# Shaping a minibinder for calglandulin

The target is calglandulin, from the taipan Oxyuranus scutellatus scutellatus: MAATLTPEQITEYKGIFEMFDEEGNGLVKTDDLESLMSLIGINPTKRDLANMAKDVDKDKKGTFNCDGFLVLMGIYHEKSKNQDEELRAAFKVFDKEHKGYIEWDTLKYVLMNAGEPLNEHEAELMMKEADKDGDGTIDYEEFVAMMTGESFKLTQ

The starting design is an 88-residue minibinder with three helices: SMSEEEEEEAALVYIIARYIYNKGMRLDDELMDKREKGEKVPEELVEELIEFLNQYEKIIENPFVKEDIKKELTDLYNDIVKELKKLQ

Predicted starting complex, target first:
């Protein structure tokens, strides 16, 4: 289920873990998890960080080891990969000619016919936020940003 | 085995569900920040949180909402409801 980390990722994450292993005993303080993730370029929400801390330190010892950290990163990377695959599939449905972008009017029209979760005003705001360049198109990167915010941009 | 129409509806429901979830997560993060600092929760934030709850209720029973995002949305919904009840 969890994605296999590449050898390059394992080397990088081990190196980062060792930077926080102050005593050289293979343990990092659970309180340092946020800083460790930030160095990798991951800034989870407070809710996600609390859940990650619980997962790497289930016994509440105040520390976690490198193997536990690598398992956490494998789970996080797998989640990001699955979201990326789903986002690409959704983008492809509306970018049938494989242009790498979607016309604003096409996506807005479809959103307005999707039922009641968003009213017309909300759909317009969503589309305006997504079309940062104001050029009437939404490329894949803008689409991903609209769908995920900052917390799931690991592979972008 | 899905028709083109079903693929479009599934993709659209996914887009909306992810957008709603992302908005809800940002609002939840703001709420937790205010609570952590002991600050008063702005009326505007409460209104946006309630809007998220209403959006959740409209989409959660749609058959194209996949189980993983359904669980994420529902967990977030339940936590936000608990926090809003604390504000009265």
């Amino acid at each position: 289920m969890a994605a296999t980390l590449t050898p390059e990722q394992i080397t990088e994450y081990k190196g980062i873990f060792e930077m926080f292993d102050e005593e050289g005993n293979g343990l990092v303080k659970t309180d340092d998890l946020e800083s460790l993730m930030s160095l990798i370029g991951i800034n989870p929400t407070k809710r996600d960080l609390a859940n990650m801390a619980k997962d790497v330190d289930k016994d509440k010892k105040g520390t976690f080891n490198c193997d536990g950290f690598l398992v956490l990163m494998g789970i996080y990377h797998e989640k990001s990969k699955n979201q990326d695959e789903e986002l690409r599939a959704a983008f492809k449905v509306f970018d049938k000619e494989h242009k790498g972008y979607i016309e604003w009017d096409t996506l807005k029209y479809v959103l307005m016919n999707a039922g009641e979760p968003l009213n017309e005003h909300e759909a317009e705001l969503m589309m305006k936020e997504a079309d940062k360049d104001g050029d009437g198109t939404i490329d894949y990167e803008e689409f991903v940003a609209m769908m995920t915010g900052e917390s799931f941009k690991l592979t972008q | 085995s899905m028709s083109e129409e079903e693929e479009e509806e599934a993709a659209l429901v996914y887009i909306i569900a992810r957008y709603i979830y992302n908005k809800g997560m940002r609002l939840d993060d703001e709420l937790m920040d205010k609570r952590e600092k002991g600050e008063k929760v702005p009326e505007e934030l409460v209104e946006e949180l309630i809007e998220f709850l209403n959006q959740y209720e409209k989409i959660i029973e749609n058959p194209f909402v996949k189980e993983d995002i359904k669980k994420e949305l529902t967990d977030l919904y339940n936590d936000i409801v608990k926090e809003l009840k604390k504000l009265q």

Binder helix 1 lies across a nonpolar surface that includes target L87, A90, V93, F94, L111 and F143. Further along, it meets a polar stretch, target T45, K46 and R47. Binder helix 2 sits by target P117 and E122, while helix 3 reaches target R47 and K79.

All structures and binding changes here come from computation, and none has been measured. Residues belong to the binder unless labelled as the target's. Each mutant is built on the running best and compared with it.

## Helix 1 and the polar edge

Q: What consequence does D29L have for binding to the target?

A: Essentially none; predicted binding is about the same. D29 rests against target T45 and hydrogen-bonds to the backbone of target K46. Leucine's side chain cannot make that bond and lies against target N43 instead. D28 and E36 lose salt bridges, while D75 gains one with target R47. Gains and losses may cancel, and the starting design stays.

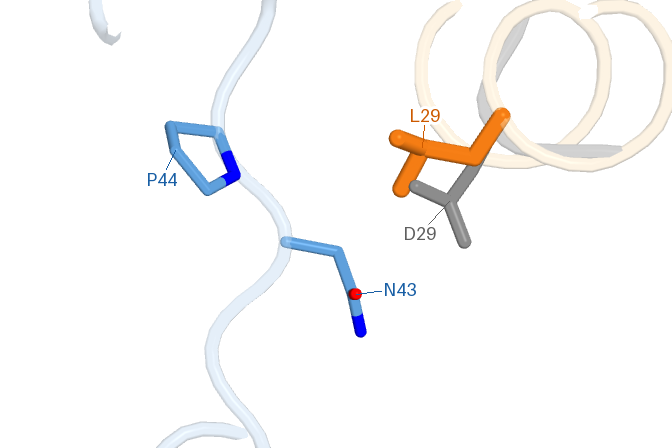
D29L beside target N43 and P44, with the old binder laid onto the new pose, the old side chain gray, the new one orange and target residues blue. These views use one predicted model apiece and draw its polar contacts as dashes; the text goes by what most predictions agree on, which may be fewer bonds.

Q: Does Y14P+M25K+D28V help or hurt?

A: It hurts predicted binding. Beforehand, Y14 hydrogen-bonds to target E86, M25 lies against target T45 and R47, and D28 pairs with that arginine. The mutant cannot be placed reliably, so its contacts are unknown. Proline may disrupt helix 1, and lysine may repel target R47, but neither effect is isolated. The mutant is dropped.

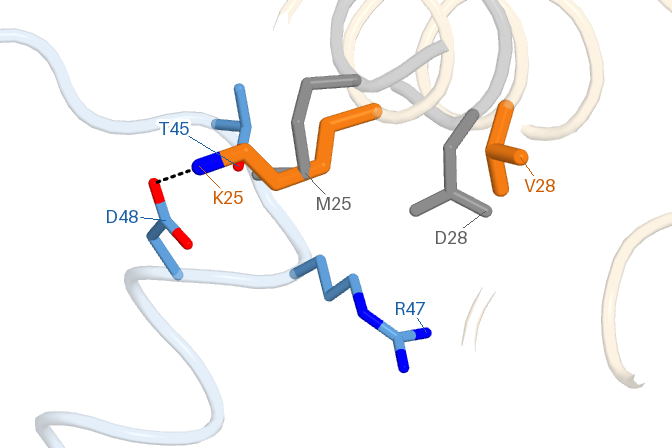
M25K and D28V with target T45, R47 and D48.

Q: Should D29L+M32E+R35E be avoided?

A: No, it boosts predicted binding and becomes the running best. Local contacts do not explain why. L29 gives up the bond to the backbone of target K46 and only grazes target N43 and P44. E32 brushes target K46, where methionine packed, and position 35 has no lasting contact before or after. Elsewhere, I15 gains target L87 and D75 meets target R47. Since D29L alone is neutral, the benefit probably needs at least one of the glutamates.

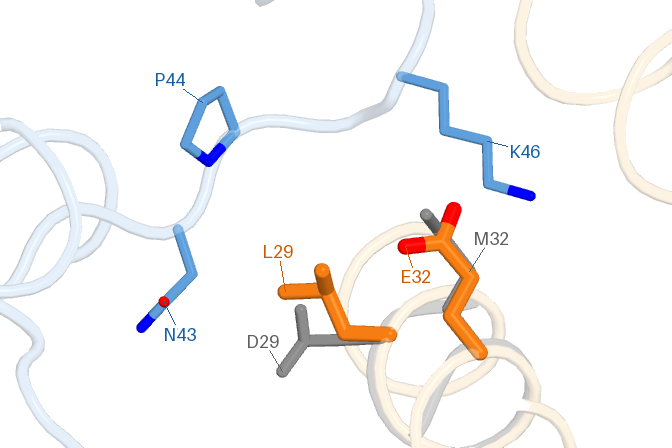
D29L and M32E with target N43, P44 and K46, the old binder superimposed on the new pose.

## The central face and its flanks

Q: Does E9N+I15N+I20W+N62H undermine what the running best already does well?

A: Yes, predicted binding falls sharply. I15 sits among target L87, A90, F91 and F94, while E9 meets target A114, I20 meets target L118, and N62 skims target G115. No dependable arrangement emerges for the mutant. Burying polar asparagine in the oily surroundings of I15 is a plausible cause, although the bulky tryptophan or the other replacements could contribute. None is kept.

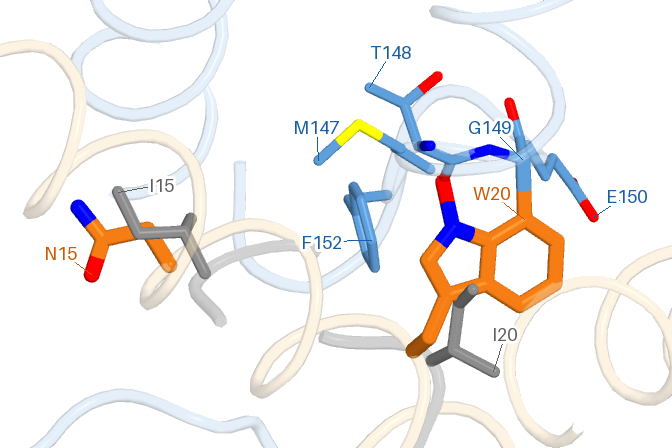
I20W and I15N with target M147, T148, E150 and F152, the old binder overlaid on the new pose.

Q: What does N22S+D28V+D33G+D75E do to the strength of the complex?

A: It strengthens the modelled complex, and all four replacements carry forward. S22 stays against target M147, though without asparagine's hydrogen bond to its backbone. V28 settles onto target T45, which aspartate hardly reached, and L29 and E32 join it there. E32 also bonds to the backbone of target K46. E75 turns a simple contact with target R47 into a salt bridge, perhaps through its longer reach. Position 33 remains without a stable contact. A snugger polar edge may explain the gain, but no single replacement can take the credit.

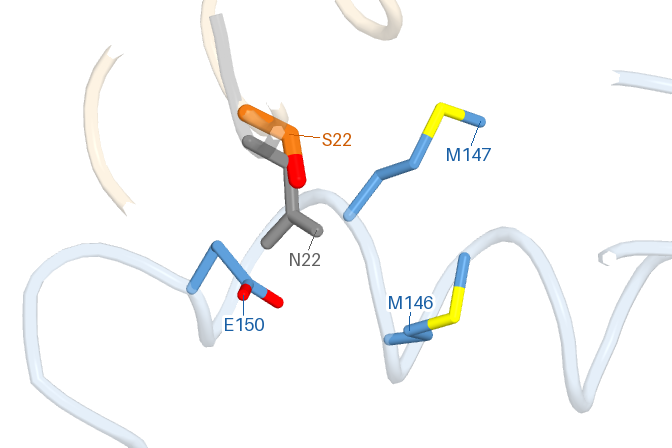
N22S beside target M146, M147 and E150.

Q: What consequence does Y19F+L29D+Q55E+P63G have for binding?

A: Predicted binding becomes far weaker, and the mutant is discarded. In the running best, Y19 lies against target M126, E129 and F143, L29 covers target T45, Q55 grazes target L118 and E122, and P63 makes no regular contact. The new contacts are uncertain. Possible costs include losing a hydroxyl near target E129, placing an acid near target E122 and loosening a binder loop with glycine.

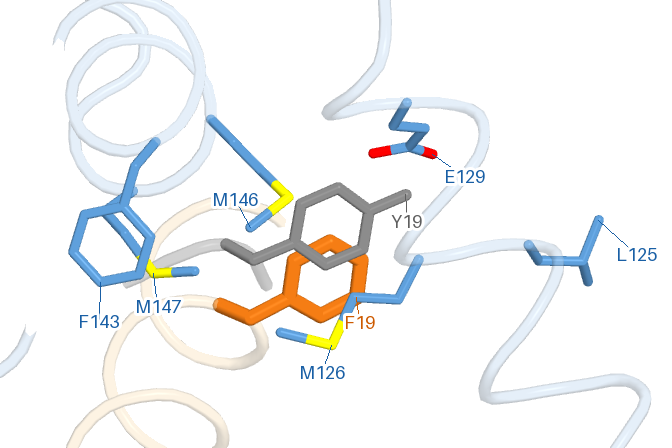
Y19F among target M126, E129, F143 and M147.

Q: Does I16A help or hurt?

A: It hurts badly in the prediction. I16 fits against target P117 and L118, whereas alanine only brushes target A114 and P117. Nearby, L12 shifts from target L111 toward target N113 and A114. This lone replacement suggests that position 16 needs enough nonpolar bulk to reach the target's loop. Isoleucine stays.

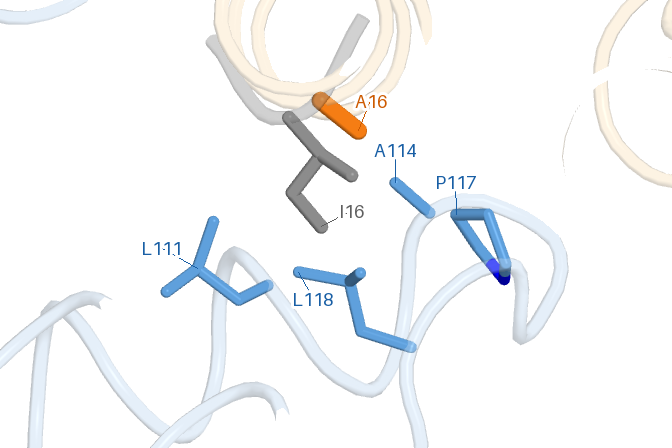
I16A with target L111, A114, P117 and L118.

Q: Should I16M+R18L+E51H+Q55N be avoided?

A: Yes, computed binding drops steeply, and the running best stands. The replacements alter I16 at target P117 and L118, R18 at target Q83 and L87, and E51 and Q55 near target E122. With no trustworthy placement for the mutant, the cause stays open. Flexible methionine may fit less well than branched isoleucine, and any relief of repulsion between E51 and target E122 is evidently insufficient.

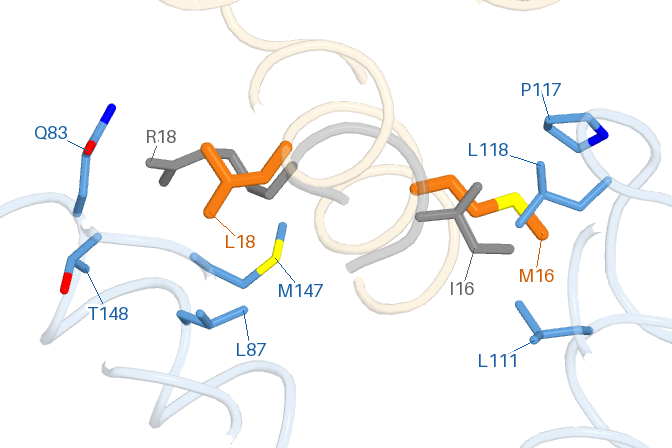
I16M and R18L with target Q83, L87, L111, P117 and L118.

Q: Does S22M undermine the running best's hold on the target?

A: Yes, it is predicted to undermine it. Serine touches target M147, and methionine extends that contact to target M146 and F152. Meanwhile, I15 trades target F94 for target M126 and F143, and I16 loses target P117. The larger side chain may nudge helix 1 out of its preferred seat, so added local contact need not help. S22 is retained.

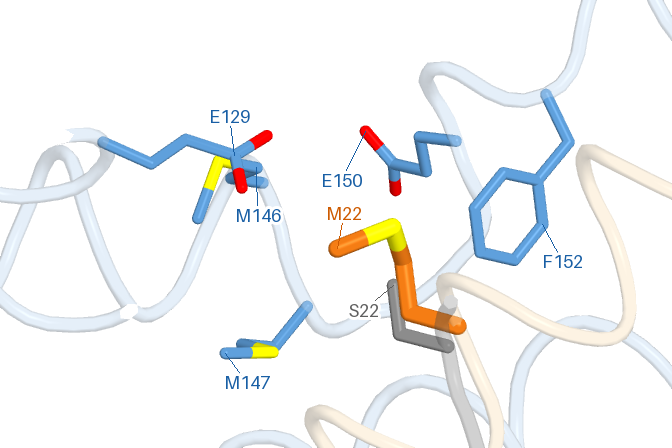
S22M with target E129, M146, M147 and F152.

## The contact faces of helices 3 and 1

Q: What does E75N do to the strength of the complex?

A: It weakens the predicted complex. Asparagine still lies against target R47, but being neutral, it cannot preserve glutamate's salt bridge. The bridge between E72 and target K79 also disappears. Negative charge appears to matter here, and E75 stays.

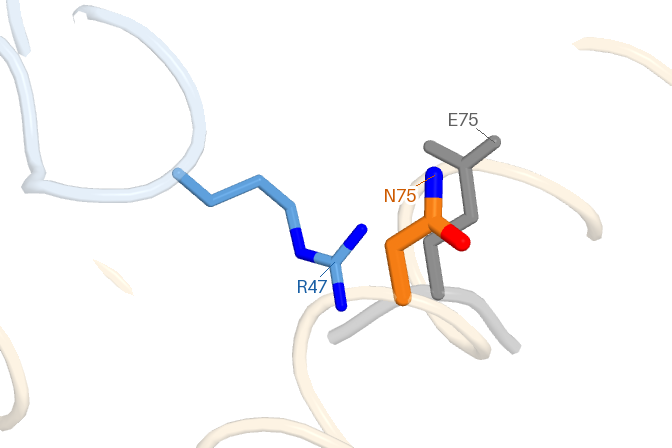
E75N beside target R47.

Q: What consequence does A11I have for binding?

A: Binding is expected to become much weaker. A11 nestles against target A90, V93 and F94, and with isoleucine no convincing bound arrangement is found. Both side chains are nonpolar, so size is the likely problem: a space that suits a methyl group may not admit a branched chain. Alanine remains.

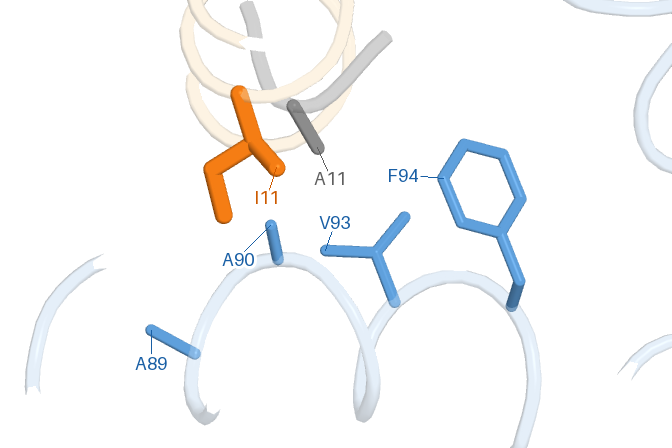
A11I among target A89, A90, V93 and F94.

Q: Does A11E+S22R+D79E help or hurt?

A: It severely hurts predicted binding and is set aside. Beforehand, A11 occupies its nonpolar niche, S22 touches target M147, and D79 forms a salt bridge with target R47. Where the new side chains sit is unresolved. Enlarging positions 11 and 22 echoes the earlier single replacements, now with charge added, but the individual effects cannot be separated.

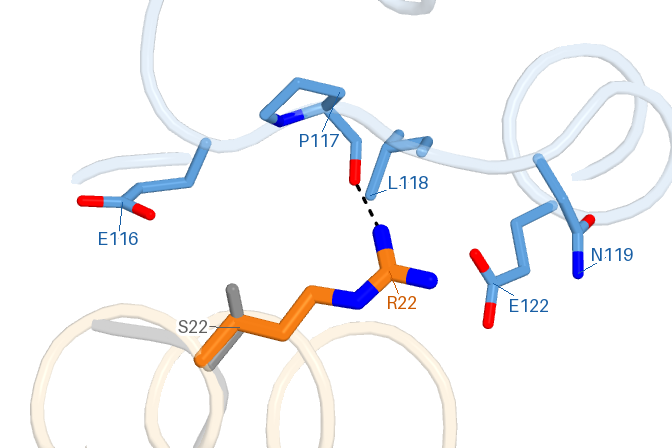
S22R with target E116, P117, L118, N119 and E122, the old binder laid onto the new pose.

Q: Should L76Y be avoided?

A: Yes, modelled binding drops. L76, on helix 3, has no persistent target contact, and tyrosine merely skims target T45, R47 and D48. Helix 1 contacts also shuffle, with E9 losing target A114 and I15 exchanging target F91 for target F143. The ring may disturb the binder's seating while offering little in return. Leucine is kept.

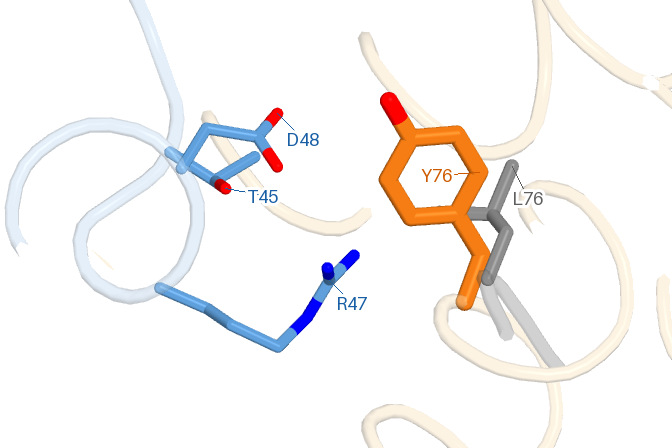
L76Y near target T45, R47 and D48.

Q: Does R18Q+L29F+D79W undermine what the running best does well?

A: Yes, predicted binding suffers. Q18 preserves arginine's contacts with target Q83 and L87 and adds a hydrogen bond to the former. Position 29 leaves target T45 for target N43 and L154. W79 forfeits the salt bridge to target R47 and finds no stable partner. Releasing the polar edge plausibly outweighs the new bond, and the running best is unchanged.

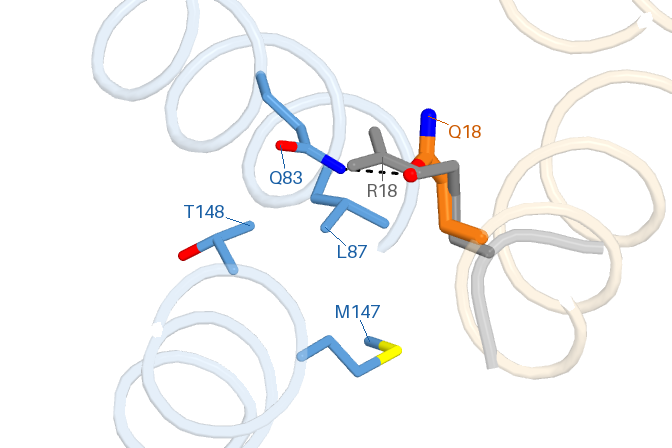
R18Q with target Q83, L87, M147 and T148.

## Helix 1 and the rim of the site

Q: What does M25Y do to the strength of the complex?

A: It strengthens the computed complex and gives a new running best. Methionine simply rests on target T45. Tyrosine keeps that contact, reaches target D48 and S151, and hydrogen-bonds to both target D48 and the backbone of target T45. A ring tipped with a hydroxyl seems well suited to this polar rim, even though R26 loses a salt bridge to target E129 and E72 a hydrogen bond to target Q83.

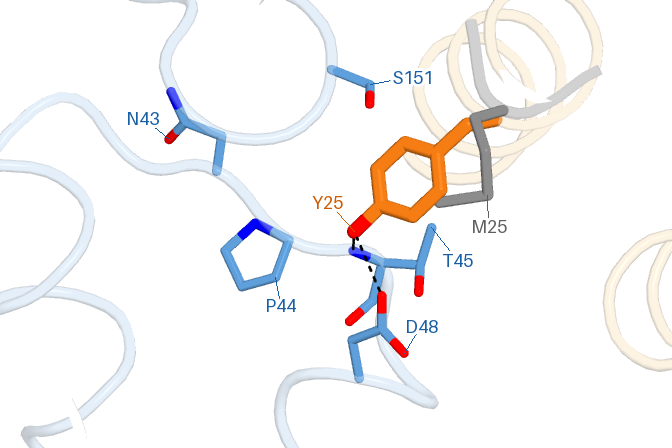
M25Y among target N43, P44, T45, D48 and S151.

Q: What consequence does E7M+Y19R+I20R have for binding?

A: Predicted binding becomes weaker, so the mutant is not kept. Position 7 only grazes target V93 either way. R19 retains contact with target M126 and M147, swaps tyrosine's hydrogen bond to target E129 for a salt bridge, and bonds to the backbone of target M146. R20, like isoleucine, just brushes the loop around target L118. However, I16 loses target P117 and L118, which may cost more than the new polar bonds repay.

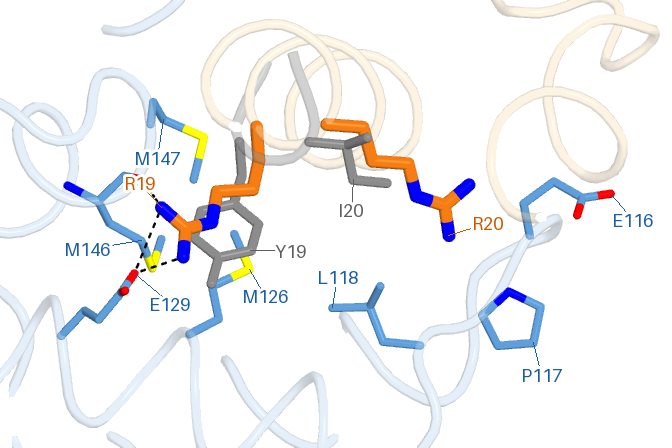
Y19R and I20R with target P117, L118, M126, E129, M146 and M147.

## The whole interface

The best design overall carries N22S+M25Y+D28V+D29L+M32E+D33G+R35E+D75E and is predicted to bind far better than the start, with a confidently modelled interface.

Its sequence is: SMSEEEEEEAALVYIIARYIYSKGYRLVLELEGKEEKGEKVPEELVEELIEFLNQYEKIIENPFVKEDIKKELTELYNDIVKELKKLQ

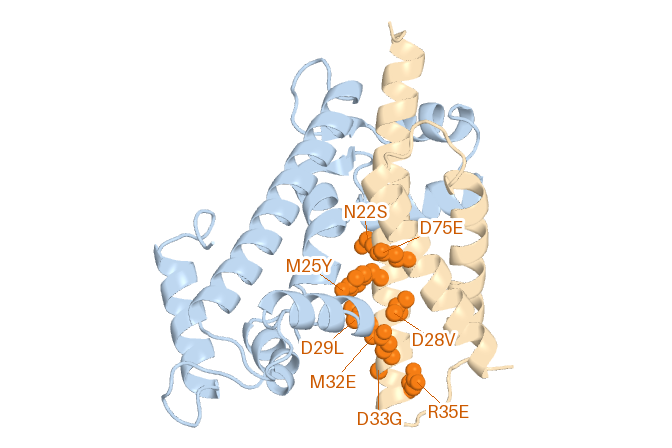
The final complex, with the target pale blue, the binder pale orange and side chains that differ from the start as orange spheres.

At the centre of this site, the predictions favor a nonpolar helix face with closely matched side chains: small A11 against target A90, V93 and F94, and larger I16 against target L111, P117 and L118. L12 and I15 complete that face, flanked by Y14 and Y19, which hydrogen-bond to target E86 and E129, although none of these four is tested alone. Position 22 does better with serine than with methionine.

At the polar edge, they favor tyrosine at 25, bonding to target T45 and D48, and an acid at 75, facing target R47. Less direct evidence supports an acid at 79 and the aliphatic V28 and L29 against target T45.

They disfavor added bulk at 11, 22 or 76, shrinking position 16 and neutralizing 75. Combinations that put proline at 14 or a polar side chain at 15 also fare poorly. New contacts at the rim appear most useful when the nonpolar centre stays seated.